Side-chain swaps in a nanobody against a DUF559 domain-containing protein

The target was a DUF559 domain-containing protein from a Desulfurellales bacterium.

Target sequence: MNDKADHFAAAWRIWAPAGVLPPEREFRFHYARKWRFDFAWPSRSVAVEVEGNAWHVRGGGRHMRDEDLEKYNAAAMAGWRILRFSPGMLRRQPDVCVGYVLVTLGVTP

Starting nanobody, numbered sequentially rather than by an antibody scheme: QVQLVESGGGLVQVGGSLRLSCVVSGSVSILIIMGWYRQAPGKRREMVADIFMGGTTNYAGSVKGRFTISRDNAKKTSYLQMNNVKPEDTGVYYCRLLSNRDYWGQGTQVTVSS

The two are predicted to dock like this:
Amino acid sequence: MNDKADHFAAAWRIWAPAGVLPPEREFRFHYARKWRFDFAWPSRSVAVEVEGNAWHVRGGGRHMRDEDLEKYNAAAMAGWRILRFSPGMLRRQPDVCVGYVLVTLGVTP
Amino acid sequence: QVQLVESGGGLVQVGGSLRLSCVVSGSVSILIIMGWYRQAPGKRREMVADIFMGGTTNYAGSVKGRFTISRDNAKKTSYLQMNNVKPEDTGVYYCRLLSNRDYWGQGTQVTVSS
Repeated sequence: MNDKADHFAAAWRIWAPAGVLPPEREFRFHYARKWRFDFAWPSRSVAVEVEGNAWHVRGGGRHMRDEDLEKYNAAAMAGWRILRFSPGMLRRQPDVCVGYVLVTLGVTP
Repeated sequence: QVQLVESGGGLVQVGGSLRLSCVVSGSVSILIIMGWYRQAPGKRREMVADIFMGGTTNYAGSVKGRFTISRDNAKKTSYLQMNNVKPEDTGVYYCRLLSNRDYWGQGTQVTVSS
């Protein structure tokens, strides 16, 4: 469960036009590793990740950073376009955040 | 099918005002981001302003406080109000629509004269 991701779900509910392809939550994109995206549109290879307030927690250090780098490199190699938002971004400018996703979904490779 | 038509360009005196309009015609299901860009001869096209579907706006630093972008979703139109214009505002102004695809208008000339 990812409470931070609920901020994106709320923004999407408000700003995504009717009939736009809905995302899949907690999507596993790798055949072997347990990596997941908070939200994904697999048919478009677009994903959304919602970041927590990173400066309040110093756990994970170098190991957590390396794992994140491997995840995002693997996603890039598989053709994923990943948009990342903080809860603050989603609260202050939800139309901008959803707008970025809609534009990315509309521009198919 | 989808066309963006700019209007309102022309000659304007330094310190004056001008209002540009861009009408979107054709079948477009989503008007996500509407924007204005400009290009002076020999220079790169640069962003001037854009506006998201909920009304959030962004401006280039060189025009902030002088230009205002707005949109009328019912008329599928964006507006660029240009106040206190300067010689460096001279150029061809292009309207842009980010939707299911990236659409551009053909441009309208703005010339600032003393």

All structures and outcomes here come from predictions of the interface, and none was checked by experiment.

Step 1. The CDR3 pair S99->N/N100->S was computed to be favorable against the starting design. Binder N100 had only grazed target G106 and V107, whereas the shorter serine settled against both, reached target T108 and hydrogen-bonded to it. Binder position 99 made only glancing contact with target V103 before and after. A small polar side chain may have let CDR3 lie closer to the target's C-terminal loop, but the two swaps could not be credited separately. The pair became the incumbent.

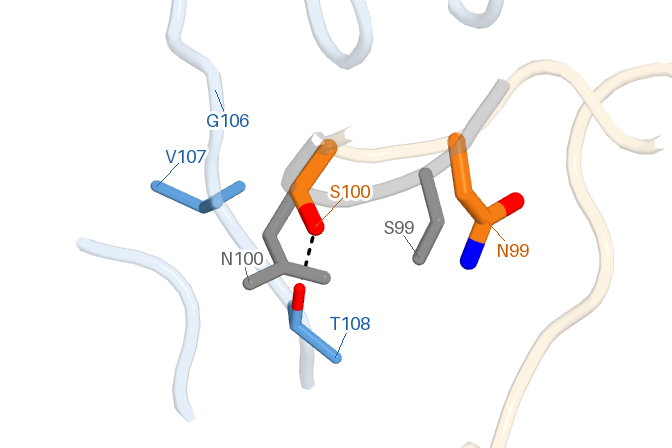
S99->N/N100->S beside target G106, V107 and T108, with old side chains in gray, new ones in orange and target residues in blue. Throughout, dashed lines are the polar contacts of just the one model drawn; the text counts only contacts that most of the models share.

Step 2. M53->Y, in CDR2, was computed to be unfavorable. The methionine had rested against target W15, V98 and L102, all on helices. Tyrosine kept L102 and hydrogen-bonded to the W15 backbone but gave up the other packing, and binder S100 lost its packing against target T108. A flexible nonpolar chain probably fitted this hydrophobic patch better than a rigid ring, so M53 stayed.

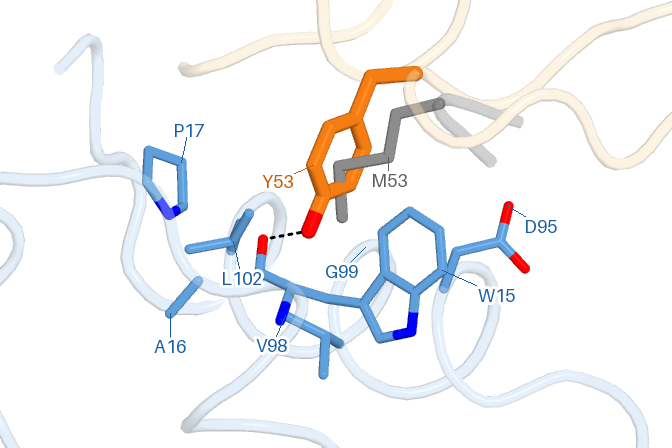
M53->Y with nearby target residues, including W15, V98 and L102.

Step 3. For S29->T/I32->V, both in CDR1, the computed result was favorable. Binder T29 lost the serine's hydrogen bond to the backbone of target P109, and binder V32 kept target G99 and L102 while releasing V103. The gains lay elsewhere: binder I30 met target V107, binder L97 met target P109, and binder N99 hydrogen-bonded to the V107 backbone. Although binder S100 stopped packing against target T108, the nanobody seemed better seated along the terminal loop. Both swaps were carried forward.

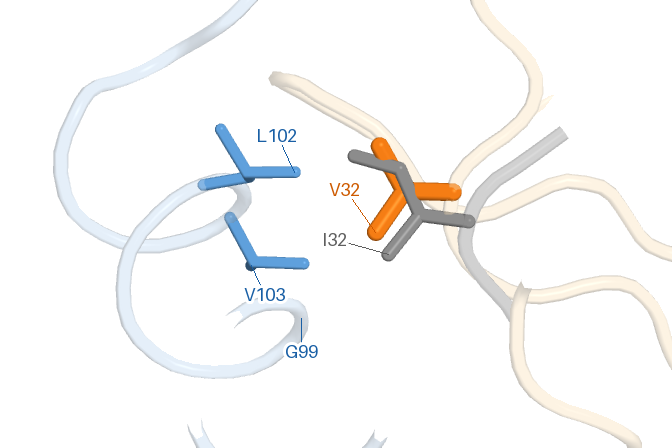
I32->V facing target G99, L102 and V103.

Step 4. V32->I, which restored the original CDR1 residue while keeping T29, was computed to be unfavorable. Isoleucine regained target V103, and binder M53 regained target V98. However, binder V2 and L97 lost target P109, and binder I30 lost target V107. This isolated position 32 and suggested that one extra carbon against the helix was enough to shift the binder away from the loop. The incumbent kept valine.

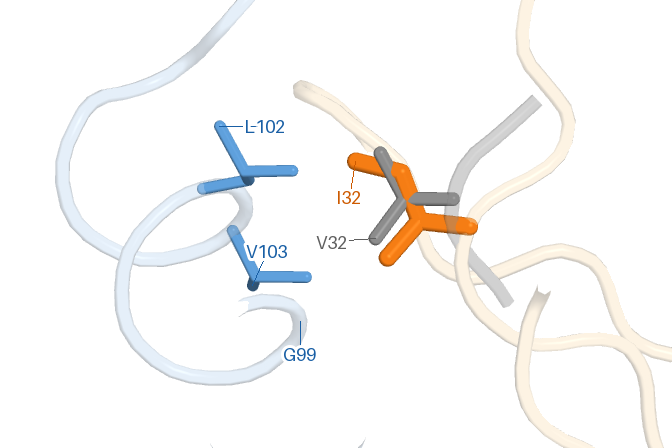
V32->I alongside target G99, L102 and V103.

Step 5. S100->G in CDR3 came out unfavorable in the computation. Serine had lain against target G106 and shared a backbone-to-backbone hydrogen bond with target V107, while glycine merely brushed target V103 and G106. Binder N99 also lost its bond to V107, and both it and binder L97 came off target P109. Glycine's added freedom may have loosened CDR3 in this design, and serine was retained.

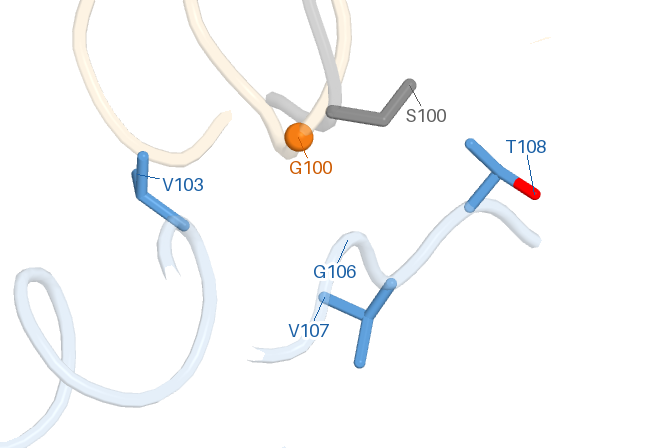
S100->G near target V103, G106, V107 and T108.

Step 6. The CDR1 pair I30->Y/V32->L was computed to be strongly unfavorable. In the incumbent, I30 had nestled among target P17, V107 and P109, and V32 had faced target G99 and L102. The variant could not be placed on the target with confidence, so there were no new contacts to interpret. Crowding by larger side chains was plausible, though either swap could have been responsible. Neither was kept.

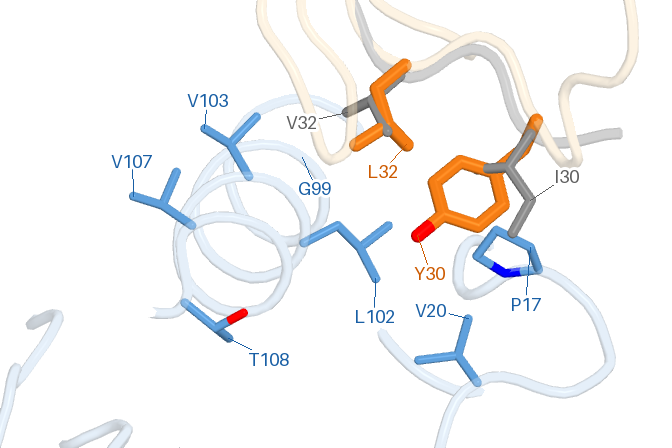
I30->Y/V32->L with target residues including P17, G99, L102 and V107.

Step 7. L97->N/L98->F, in CDR3, gave an unfavorable computed result. Phenylalanine contacted target V103 just as leucine had, with no new partner. Asparagine scarcely reached target P109, against which binder L97 had packed, and the backbone bond between binder S100 and target V107 disappeared. Putting a polar amide beside the nonpolar proline ring was a likely cost, but that swap was not tested alone. Both leucines remained.

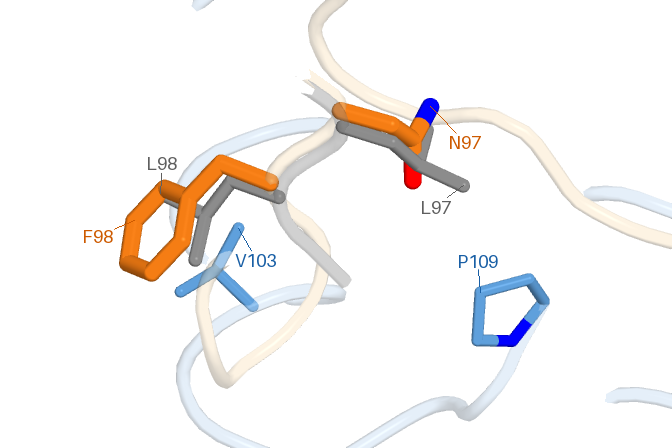
L97->N/L98->F next to target V103 and P109.

Step 8. N99->D in CDR3 was computed to be unfavorable by a large margin. Asparagine had hydrogen-bonded to the backbone of target V107 and leaned on target P109, whereas aspartate only skimmed target V103, V107 and T108. Binder V2 and L97 lost P109 and binder S100 lost its backbone bond, although binder V32 gained V103. Aspartate has nearly the same shape as asparagine but is charged and has no side-chain donor, so the amide had probably been anchoring CDR3 to a backbone carbonyl. The incumbent stood.

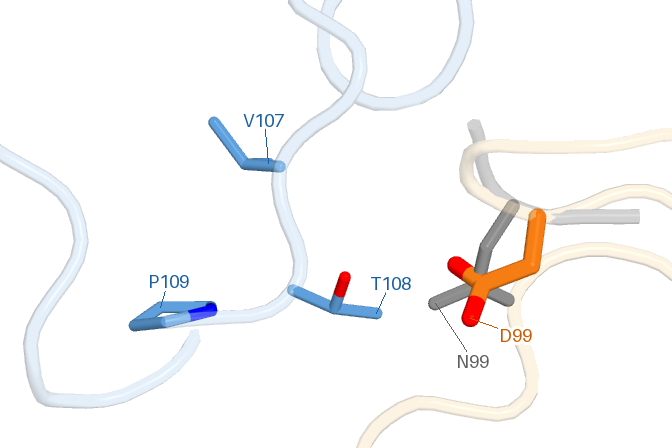
N99->D beside target V107, T108 and P109.

Step 9. At the end of CDR3, Y103->I was computed to be unfavorable. The binder's tyrosine had lain against target P109, and isoleucine found no lasting contact. Binder V2 and L97 also left P109, and binder M53 left target W15, while binder V32 picked up target V103. Aromatic rings pair well with proline, and this one may have helped hold the surrounding cluster together. Tyrosine was kept.

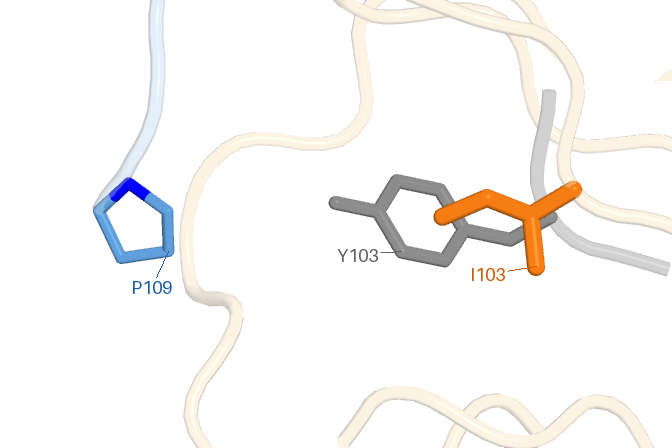
Y103->I with target P109.

Step 10. The computed effect of S100->M in CDR3 was unfavorable. Methionine reached target L105, but the serine's packing against target G106 and its backbone bond with target V107 were gone. Binder V2 and V28 lost target P109, and binder I30 lost V107. The long side chain apparently found a new partner at the expense of close backbone pairing, and the swap was dropped.

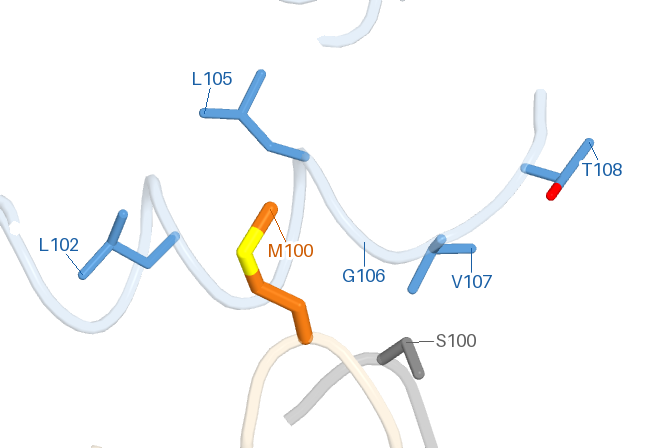
S100->M among target L102, L105, G106, V107 and T108.

Step 11. D102->S, also in CDR3, was computed to be favorable. Neither the aspartate nor the serine touched the target consistently, so the contacts did not explain the gain. Removing a negative charge or altering the loop's preferred shape might have helped. The swap joined the incumbent.

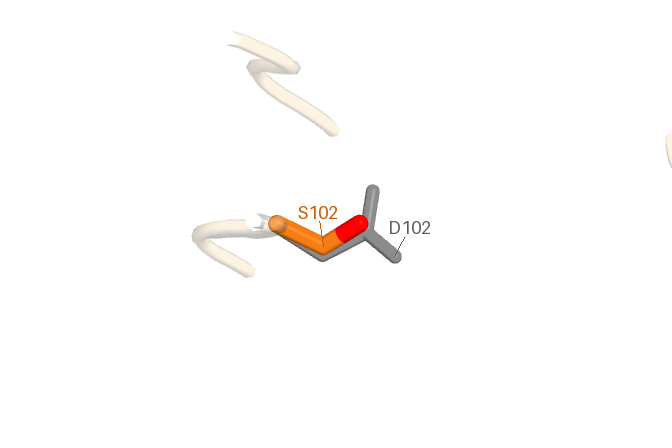
D102->S, with no target residue close enough to be drawn.

Step 12. V32->N/N99->F, spanning CDR1 and CDR3, was computed to be highly unfavorable. Binder V32 had packed against target G99 and L102, and binder N99 had engaged the target V107 backbone and P109. No reliable bound arrangement emerged for the variant. One swap put a polar group at a nonpolar contact and the other replaced a hydrogen-bond donor with a bulky ring, so either could have done the damage. Both were discarded.

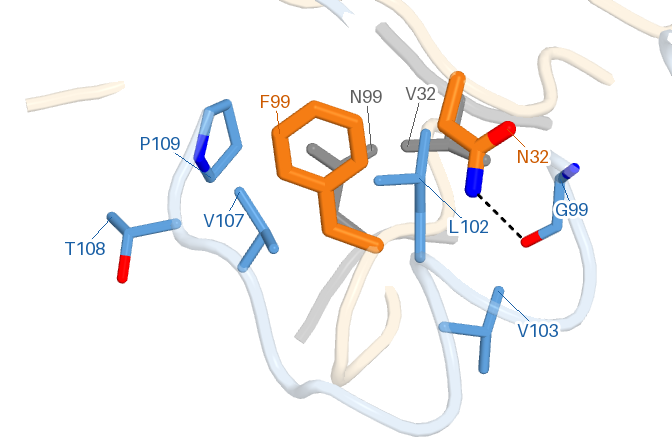
V32->N/N99->F with target residues including G99, L102, V107 and P109.

Step 13. M53->F in CDR2 was unfavorable as computed. Phenylalanine kept the methionine's contacts with target W15 and L102 and added target D95 and V98. Elsewhere, binder T29 gained a hydrogen bond to the target P109 backbone, while binder I33 lost target V103. These mostly added contacts did not account for the result, though together with the tyrosine in step 2 it suggested that the site was a poor match for rings. Methionine stayed.

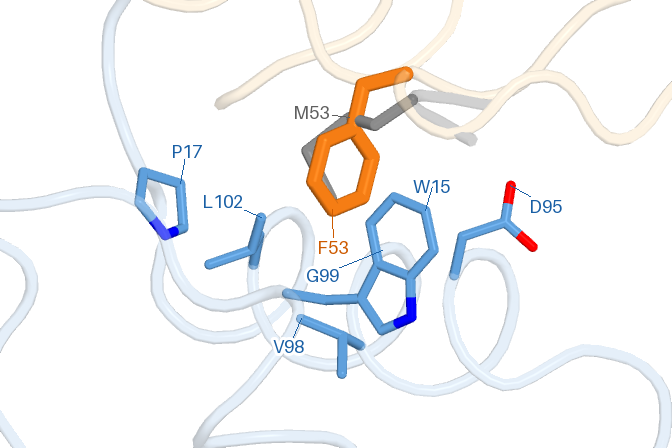
M53->F near target W15, D95, V98 and L102.

Step 14. F52->Y/S100->T, in CDR2 and CDR3, was computed to be very unfavorable. Binder Y52 kept target V96 and Y100 but lost the phenylalanine's contact with target D95. Binder T100 retained target G106 and the backbone bond with target V107 and added hydrogen bonds to both backbones, but no longer packed against target T108. These modest changes did not explain so large a drop. A poorly accommodated hydroxyl or threonine's branching could have contributed, but the swaps were not separated and neither was adopted.

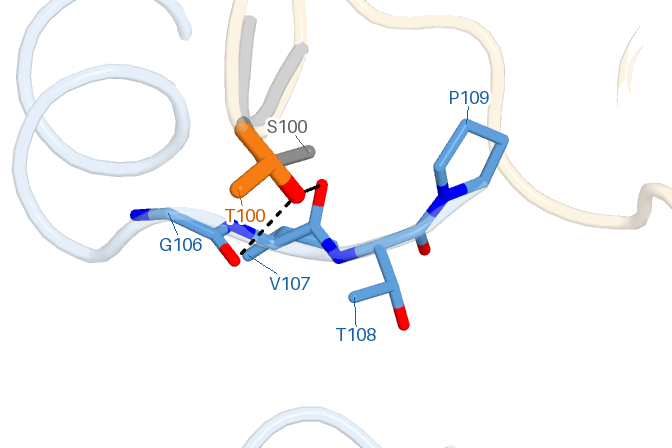
S100->T beside target G106, V107, T108 and P109.

Step 15. S100->G, now made in an incumbent carrying D102->S, was computed to be roughly neutral. Glycine gave up packing against target G106 and T108 but this time preserved the backbone bond with target V107. Binder N99 gained packing against V107, while binder I30 lost it and binder I33 lost target V103. The contrast with step 5 suggested that the backbone pairing mattered more than the serine side chain itself. With no clear gain, serine remained.

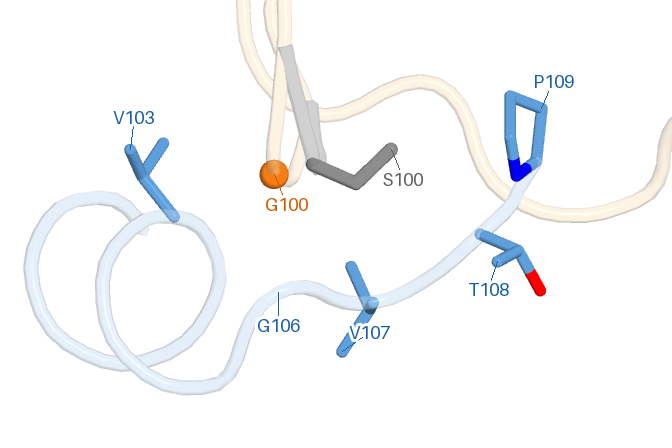
S100->G with target V103 and G106 through P109.

Step 16. I33->V in CDR1 made little computed difference. The shorter valine only grazed target V103, which isoleucine had packed against, but neighboring binder V32 picked up that contact and may have compensated. The incumbent kept I33.

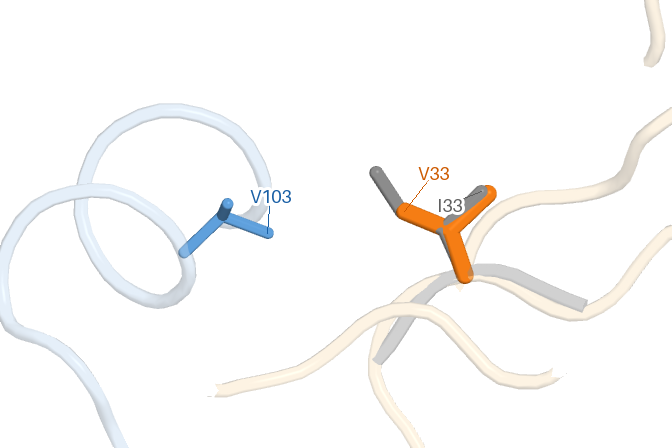
I33->V opposite target V103.

The best design was the incumbent from step 11, carrying S29->T/I32->V/S99->N/N100->S/D102->S. It was computed to be far more favorable than the start, with a confidently predicted interface.

Final sequence: QVQLVESGGGLVQVGGSLRLSCVVSGSVTILVIMGWYRQAPGKRREMVADIFMGGTTNYAGSVKGRFTISRDNAKKTSYLQMNNVKPEDTGVYYCRLLNSRSYWGQGTQVTVSS

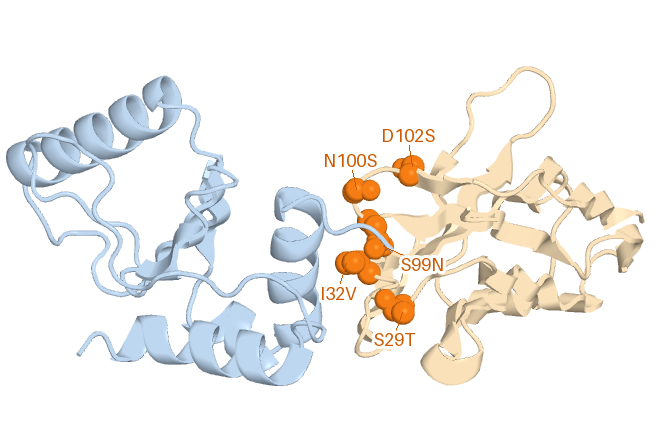
The final complex, with the target in pale blue, the binder in pale orange and side chains that differ from the start as orange spheres.

The predictions favored a binder that covered the target's helices while lying close along its terminal loop. On the helices, that meant a compact valine at binder 32, a flexible methionine at 53, and nonpolar residues at 33 and 98 against target V103, with isoleucine or valine acceptable at 33. Binder F52 covered target V96 and Y100, and binder G54, G55 and T56, which were never varied, hydrogen-bonded to target D95.

Along the loop, the predictions favored asparagine at binder 99 and a small residue at 100, most dependably serine, both bonding to the target V107 backbone. Binder I30 packed against target P17 and V107, while binder V2, V28, L97 and the aromatic Y103 surrounded target P109. Serine was preferred to aspartate at binder 102 despite making no steady contact. The choices to avoid were rings at binder 53, extra bulk at 32, aspartate at 99, a long side chain at 100 and loss of the ring at 103. New helix contacts did not make up for a loosened hold on the terminal loop in these models.